# Fitting an antibody to a DUF4625 protein

A phenylalanine on a target loop, ringed by side chains from both antibody chains, is the landmark of this site. The target is a DUF4625 domain-containing protein from Bacteroidota, possibly just one domain of it, and the binder is an antibody Fv. All structures and binding outcomes here are computed, not measured.

Target: MRYFIVLLSITLITFSCTKPNHTPEGPTDVRIRNITDQDFSNVFVDTGGGNHNYGNIAAGDETGYHRFEKAYPDAEVTVMINGEEYTTGKQDYTFATYIGPDKITYEVYILNPGQKKLAVDIILEGPIEDK

Starting binder: VH: EVKLEESGGGLVQPGGSMKLSCAASGFTFSDHNMDWVRQSPEKGLEWVAEIYSKDNGYAIHYAESVKGRFTVSRDDSKSSVYLQMNSLRAEDTGIYYCSGHKLYYWGQGTLVTVSA VL: QVVLTQSPGIMSASPGEKVTITCSASSSGGLTYWFQQKPGTSPKLWIYSTSNLMSGVPARFRGSGSGTSYSLTISRMEAEDAATYYCQQNRKGIKTFGGGTKLEIK

Predicted complex (target, then binder):
């Protein structure tokens, strides 16, 4: 009867998301731009690296920046419009990575009013600024 | 293994109509948006249309060049997406790809030739 | 909608040579995606979100850019890198490809 020595190989996953010239995953300054003709209230944003409530954003208006630890190019955004909840729904972060130490805008538009669905379009505003 | 298989291409006269089909397998089709992308030697890759998942209300976007002439649809029970092409023009000639999951999955394409 | 202009349309490179393919956007701020296509095959997503290599893409590839100017760089050309490369962006539900750059091996 033969026994096998089980070598526990610890596979170091060296892709801790590091590449040559490693870029930090954050922090990321994020503002929300309402490009719809509807007033938003109770604007909640989850960047996949943190969340924040921006309060109210009038039609066509935008917020100041909030600093998140990390942010993806897409976000879960939920707002109230005339007492009804509109949302992006679940976000699929496949083929996405954290933006890194940049300022970004999530432009929010209505994807499907019948299902109260939002979508976002990202704008890269430039490197993050020291506080 | 993900597979996307386009069919329905062929020769059609200008002003004619044609319907393309794409059968998908190997992933949860109803969770994903699906795209049509075409390719010609003159223009390279050109996005044509996207139909969103059920959870996004089957929202639809078209390239301006095909709006009003093409209709995208899907049947989640058959894991299939379709492209109805009407009022075809010579510039619609090309290989039509079915694509999904943020343009990560691609079929092999089906050739559409619009020629007198 | 955004217009993406690739340059050059066609280029050749010798093995080991540095290659740069550019993609110019008509408006600022988007994320750029790159696709590789070899003759007789479907396009493959190659670089996503401007600078991130898809799994299996050789480390000699690099994506970069911001604003209206984006590039795909190959630090050392290999024969297997000969292909057509397309840039692509998404803007408000509209997907746009660049015109493509055919990269040939000398």
């Amino acid at each position: 009867m033969r026994y096998f020595i089980v070598l526990l190989s610890i596979t170091l996953i060296t892709f801790s998301c590091t590449k040559p010239n490693h870029t930090p995953e954050g922090p990321t300054d994020v503002r929300i731009r309402n490009i719809t003709d509807q007033d938003f209230s109770n604007v909640f944003v989850d960047t996949g690296g943190g969340n924040h409530n921006y309060g109210n954003i009038a039609a066509g208006d935008e917020t100041g920046y909030h600093r998140f630890e990390k942010a993806y190019p897409d976000a879960e955004v939920t707002v109230m419009i005339n007492g009804e909840e509109y949302t992006t729904g679940k976000q699929d972060y496949t083929f996405a990575t954290y933006i890194g130490p940049d300022k970004i805008t999530y432009e929010v538009y209505i994807l499907n009013p019948g299902q109260k669905k939002l979508a976002v379009d990202i704008i890269l505003e430039g490197p993050i600024e020291d506080k | 293994e993900v597979k996307l298989e386009e069919s329905g291409g062929g020769l059609v006269q200008p002003g004619g109509s044609m319907k393309l089909s794409c059968a998908a397998s190997g992933f949860t089709f109803s969770d994903h948006n699906m795209d049509w992308v075409r390719q010609s030697p003159e223009k390279g890759l050109e996005w044509v249309a996207e139909i969103y998942s059920k959870d996004n209300g089957y929202a639809i976007h078209y390239a301006e060049s095909v709006k009003g002439r093409f209709t995208v649809s899907r049947d989640d029970s058959k894991s299939s997406v379709y492209l109805q092409m009407n009022s075809l023009r010579a510039e619609d000639t090309g290989i039509y790809y079915c694509s999904g999951h943020k343009l990560y999955y691609w079929g092999q394409g089906t050739l559409v030739t619009v020629s007198a | 909608q955004v217009v993406l202009t690739q340059s050059p349309g066609i280029m050749s490179a010798s093995p080991g040579e540095k290659v740069t393919i550019t993609c110019s956007a008509s408006s600022s701020g988007g994320l750029t995606y790159w696709f590789q296509q070899k003759p007789g095959t479907s396009p493959k997503l190659w670089i996503y979100s401007t600078s991130n290599l898809m799994s299996g893409v050789p480390a000699r590839f690099r994506g970069s850019g911001s604003g209206t100017s984006y590039s795909l760089t190959i630090s050392r050309m290999e024969a297997e890198d000969a292909a057509t490369y397309y840039c692509q962006q998404n803007r408000k539900g509209i997907k746009t490809f660049g015109g493509g750059t055919k990269l040939e091996i000398k």

Numbering runs sequentially along each chain, and residues given without a chain belong to the target. The landmark is F95, and the site extends across strands carrying Y109, L111 and I122. Each variant is built on and compared with the incumbent, the best design so far.

## Heavy-chain S53D

Problem: Does heavy-chain S53D leave predicted binding unchanged?

Solution: No, predicted binding goes up. Neither serine nor aspartate makes a lasting target contact at this CDR-H2 position, so the contacts do not explain the gain. The new charge may act indirectly on the loop. This variant becomes the incumbent.

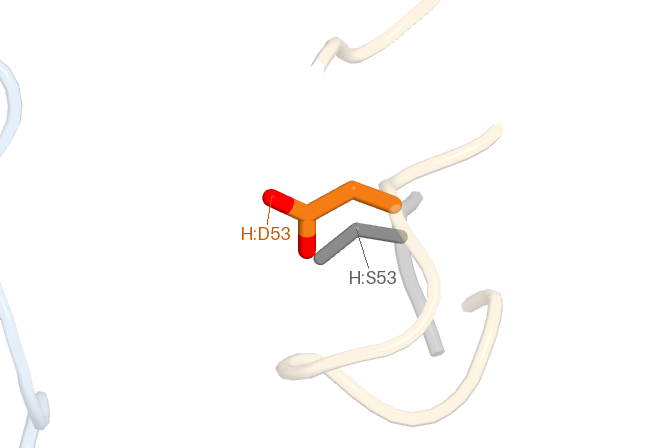
Heavy-chain S53D, with the old side chain gray and the new one orange; target residues, blue in these close-ups, are too distant to appear. Here and below, any dashes link polar atoms that lie close in one sampled model; the description keeps to bonds found in a majority of the models.

## Heavy-chain Y104L and light-chain G30L

Problem: I only have budget for variants that improve predicted binding. Does heavy-chain Y104L with light-chain G30L qualify?

Solution: It qualifies; predicted binding rises sharply. In CDR-H3, leucine rests against F95 as tyrosine did, so that contact needs no aromatic ring. In CDR-L1, glycine grazed I122 and L124, while leucine grazes I122 and I123.

Elsewhere, light-chain R91 gains a salt bridge to E107, and heavy-chain H101 loses touch with F95. The new charge pair may help, but neither change can be credited alone. Both are carried forward.

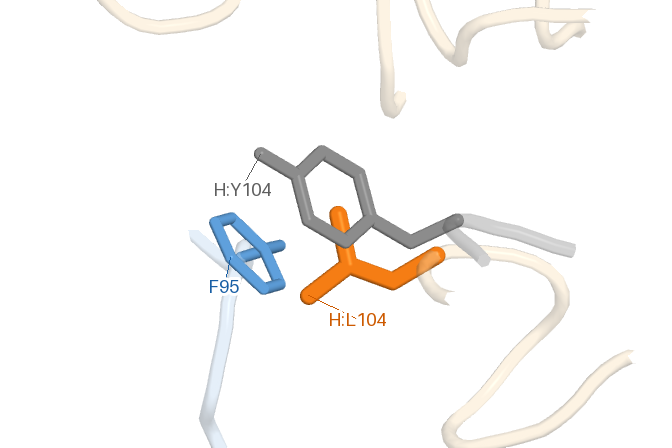
Heavy-chain Y104L beside target F95.

## Light-chain L31I/Y48L

Problem: Is predicted binding worse or better with light-chain L31I/Y48L?

Solution: Much worse. Isoleucine in CDR-L1 keeps leucine's partners, P73, I122 and L124. At framework position 48, however, tyrosine lay against F95 and A96, and leucine meets T97 instead.

Light-chain M54 also leaves F95, while heavy-chain H101 trades T94 for F95. Disturbed packing around the phenylalanine is a plausible cause, though isoleucine's different branching could contribute. The incumbent stays.

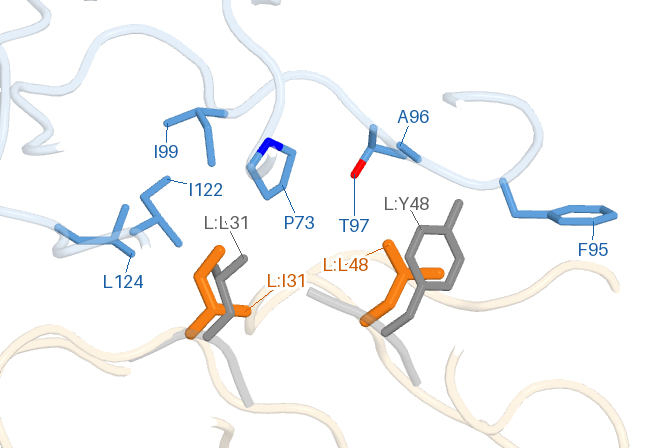
Light-chain L31I/Y48L among target residues including P73, F95, A96, T97, I122 and L124.

## Heavy-chain N56K and light-chain G29I

Problem: Does heavy-chain N56K with light-chain G29I leave predicted binding unchanged?

Solution: No, it falls steeply. In CDR-H2, asparagine sat against L111, whereas the longer lysine reaches T88 and hydrogen-bonds to the K90 backbone. In CDR-L1, glycine formed a backbone-to-backbone hydrogen bond with L124, and isoleucine holds no stable contact.

Light-chain L31 loses I122 and L124, and heavy-chain K102 loses its salt bridge to D74. New contacts elsewhere apparently fail to compensate. Neither change is kept.

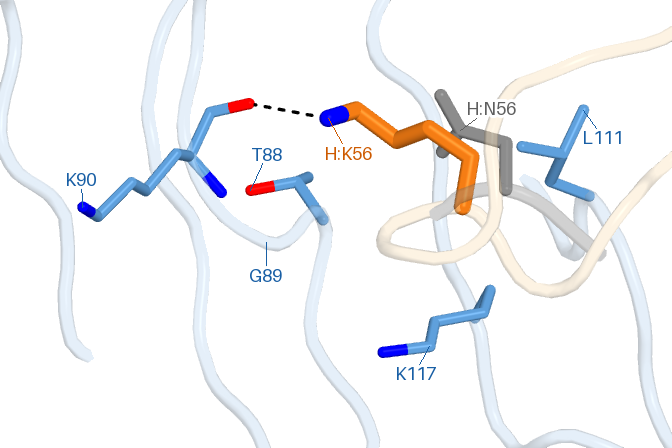
Heavy-chain N56K with target T88, K90, L111 and K117.

## Heavy-chain L104M and light-chain S49E

Problem: Does heavy-chain L104M with light-chain S49E earn a place on a budget reserved for predicted gains?

Solution: It doesn't; predicted binding is about flat. Methionine preserves the F95 contact. In CDR-L2, serine only brushed P73 and F95, while glutamate lies against P73 and A96 and hydrogen-bonds to the T97 backbone.

Heavy-chain K102, meanwhile, loses its hydrogen bond to the D92 backbone. The gains and losses may cancel, and the incumbent remains.

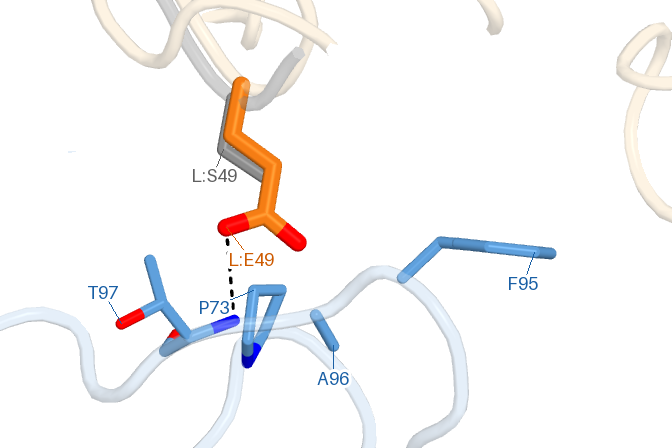
Light-chain S49E near target P73, F95, A96 and T97.

## Heavy-chain D55W/G57S

Problem: Does the model rate binding worse or better with heavy-chain D55W/G57S?

Solution: Worse. These CDR-H2 positions used their backbones to hydrogen-bond to K117 and N112, respectively. Both bonds disappear: tryptophan finds no steady partner, and serine merely skims Q115.

Heavy-chain N56 also leaves L111, and light-chain Y48 leaves A96. Tryptophan's bulk or the loss of glycine's flexibility could unseat the loop. The pair is dropped.

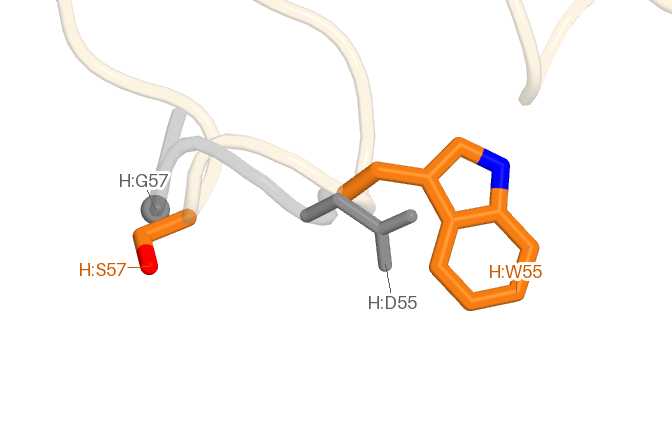
Heavy-chain D55W/G57S, with the old binder laid onto the new pose and no target residue near enough to draw.

## Light-chain R91S/G93W

Problem: Is binding expected to stay unchanged with light-chain R91S/G93W?

Solution: No, it is expected to go down. In CDR-L3, serine gives up arginine's salt bridge to E107 and only just reaches D121. Tryptophan leans on Y109 but lacks the backbone hydrogen bond that glycine made to it.

Light-chain K92 gains packing with Y109 and D121, yet the added surface seems a poor trade for the lost polar bonds. The incumbent stands.

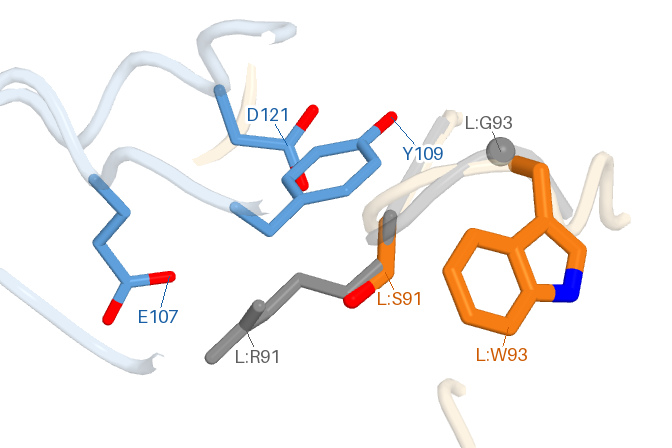
Light-chain R91S/G93W with target E107, Y109 and D121.

## Heavy-chain G57R and light-chain G29E

Problem: My budget covers only predicted improvements. Does heavy-chain G57R with light-chain G29E qualify?

Solution: It doesn't; predicted binding drops a long way. Arginine replaces glycine's bond to N112 with a salt bridge to E85, hydrogen bonds to E85, Q115 and K116, and packing against T87 and K116. Glutamate keeps the backbone bond to L124 and also rests against that residue.

However, the binder shifts on the target. Heavy-chain N56 and A59 leave L111, and heavy-chain D55 loses its bond to K117. The new contacts may come at the expense of the original fit, and both changes are discarded.

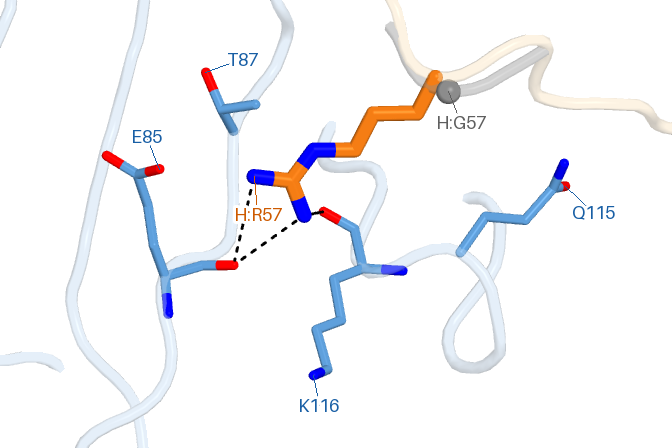
Heavy-chain G57R with target E85, T87, Q115 and K116, the old binder laid onto the new pose.

## Heavy-chain D55Y/L104N

Problem: Is modelled binding worse or better with heavy-chain D55Y/L104N?

Solution: Neither; it is essentially unchanged. Tyrosine retains the backbone bond to K117, so a large side chain need not break it. Asparagine, although polar, still sits against F95. Heavy-chain K102 exchanges its D74 salt bridge for a hydrogen bond to the T94 backbone. The incumbent is retained.

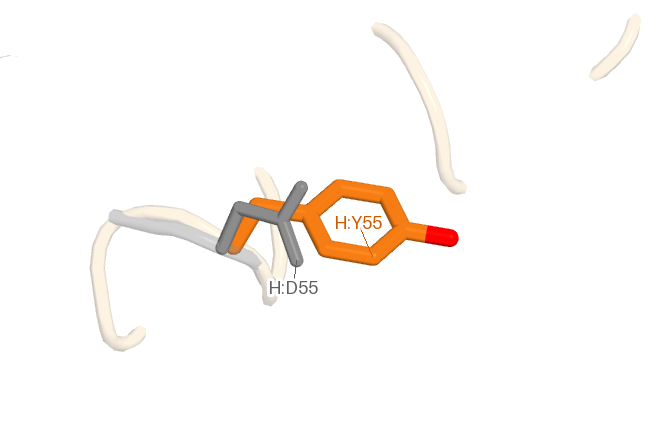
Heavy-chain D55Y, with no target residue within drawing range.

## Light-chain G29W

Problem: Does light-chain G29W leave predicted binding unchanged?

Solution: No, it goes down sharply. Tryptophan keeps the backbone bond to L124 and adds packing with L124, E125 and G126, so lost contacts do not explain the result.

Isoleucine and glutamate here also belonged to much poorer variants, but this one isolates the position. The loop may need a backbone shape that glycine adopts most easily. Glycine stays.

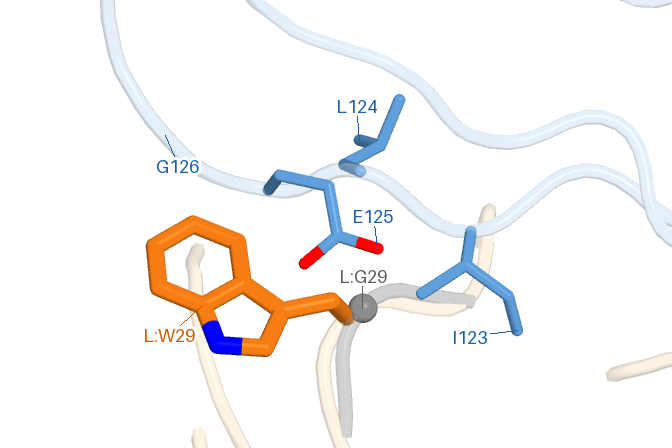
Light-chain G29W alongside target I123, L124, E125 and G126.

## Heavy-chain L104I and light-chain G93S

Problem: If I can afford only predicted gains, does heavy-chain L104I with light-chain G93S qualify?

Solution: It doesn't; predicted binding is roughly level. Isoleucine maintains the F95 contact. Serine preserves the backbone bond to Y109 and adds a side-chain hydrogen bond to it. A surface hydrogen bond competes with water, which may limit its value. Neither change is adopted.

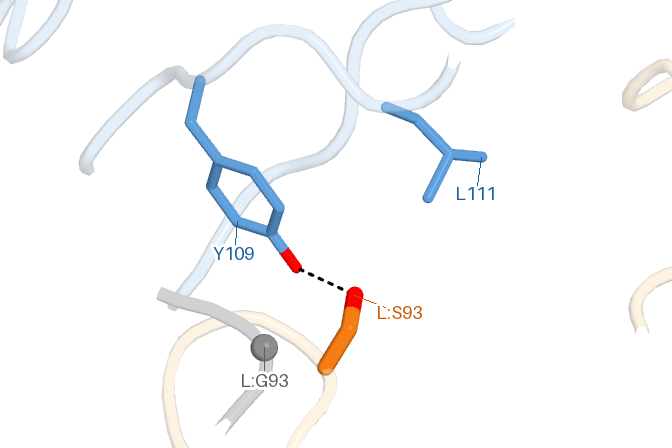
Light-chain G93S near target Y109 and L111.

## Heavy-chain D55S

Problem: Is predicted binding worse or better with heavy-chain D55S?

Solution: Neither; it stays about the same. Serine makes the same backbone bond to K117 as aspartate. Together with the tyrosine variant, this suggests that backbone placement matters more here than negative charge. The incumbent holds.

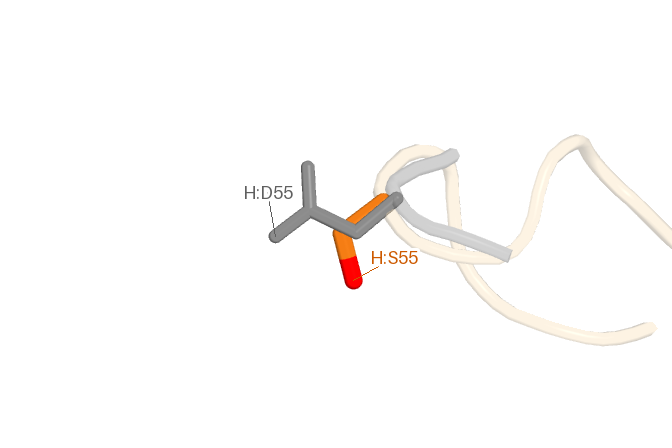
Heavy-chain D55S, with no target residue close enough to show.

## Light-chain L30P

Problem: Does light-chain L30P leave computed binding unchanged?

Solution: No, it falls markedly. Leucine lightly touched I122 and I123, and proline grazes only I122. That seems too small a loss to explain the drop, especially as heavy-chain G57 gains a bond to Q115. Proline's rigid ring and missing backbone NH may strain CDR-L1. The change is rejected.

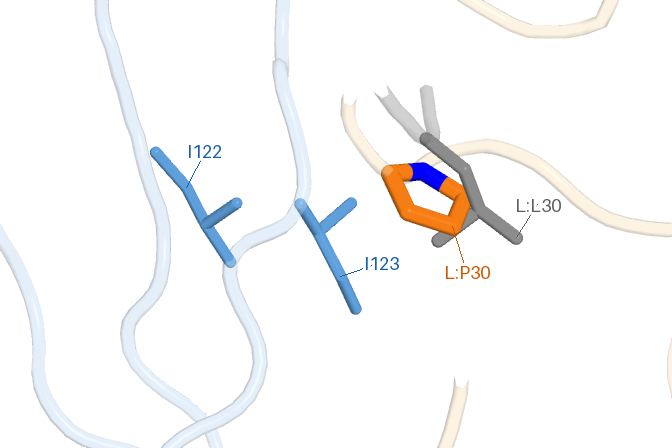
Light-chain L30P beside target I122 and I123.

## Light-chain L31K

Problem: I am paying only for predicted improvements. Does light-chain L31K qualify?

Solution: It doesn't; predicted binding is far lower. Lysine keeps leucine's contacts with P73 and I122 but loses L124, and light-chain Y48 loses A96. A charged side chain probably suits this nonpolar patch badly. Leucine stays.

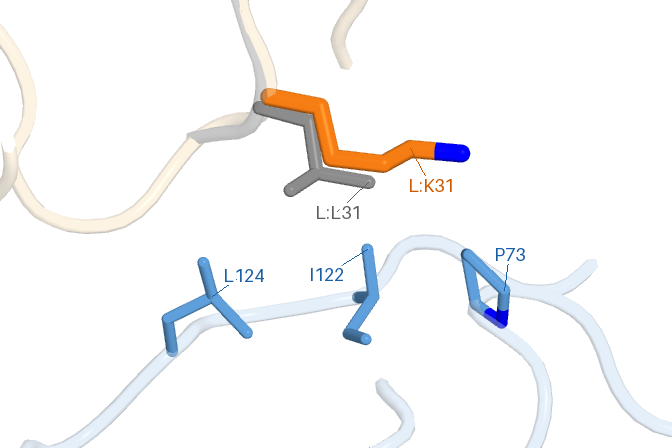
Light-chain L31K with target P73, I122 and L124.

## Heavy-chain S53D/Y104L and light-chain G30L together

The best design carries these three changes. Its predicted binding is far better than the starting binder's, and its interface is modelled with confidence.

Final binder: VH: EVKLEESGGGLVQPGGSMKLSCAASGFTFSDHNMDWVRQSPEKGLEWVAEIYDKDNGYAIHYAESVKGRFTVSRDDSKSSVYLQMNSLRAEDTGIYYCSGHKLLYWGQGTLVTVSA VL: QVVLTQSPGIMSASPGEKVTITCSASSSGLLTYWFQQKPGTSPKLWIYSTSNLMSGVPARFRGSGSGTSYSLTISRMEAEDAATYYCQQNRKGIKTFGGGTKLEIK

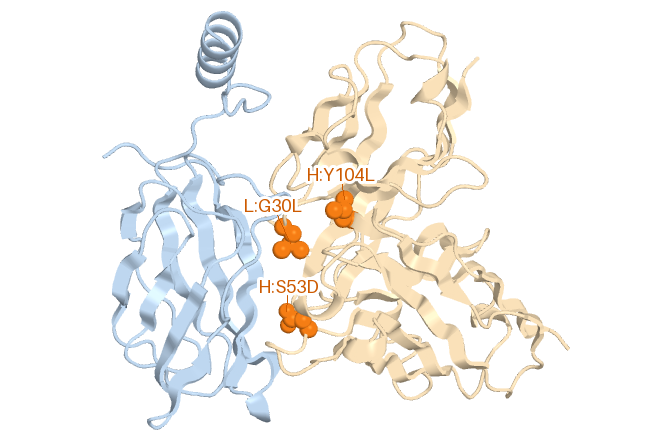
The whole final complex, with the target pale blue, the binder pale orange and side chains that differ from the start as orange spheres.

## What this target wants

The predictions favor nonpolar packing around F95 from light-chain Y48 and M54 and heavy-chain L104, although position 104 appears tolerant. They also favor light-chain L31 against P73, I122 and L124, and heavy-chain Y52, N56 and A59 against L111.

The favored polar contacts pair light-chain R91 with E107, heavy-chain K102 with D74, and heavy-chain H101 with D92. Aspartate is preferred to serine at heavy-chain 53, despite making no steady contact.

Backbone hydrogen bonds favor keeping glycine at light-chain 29 and, less certainly, heavy-chain 57. Light-chain 93 appears to accept glycine or serine, and heavy-chain 55 several side chains, provided their backbone bonds survive.

The predictions argue against bulk at light-chain 29, proline at light-chain 30, lysine at light-chain 31, and extra contacts that come with pulling CDR-H2 away from L111.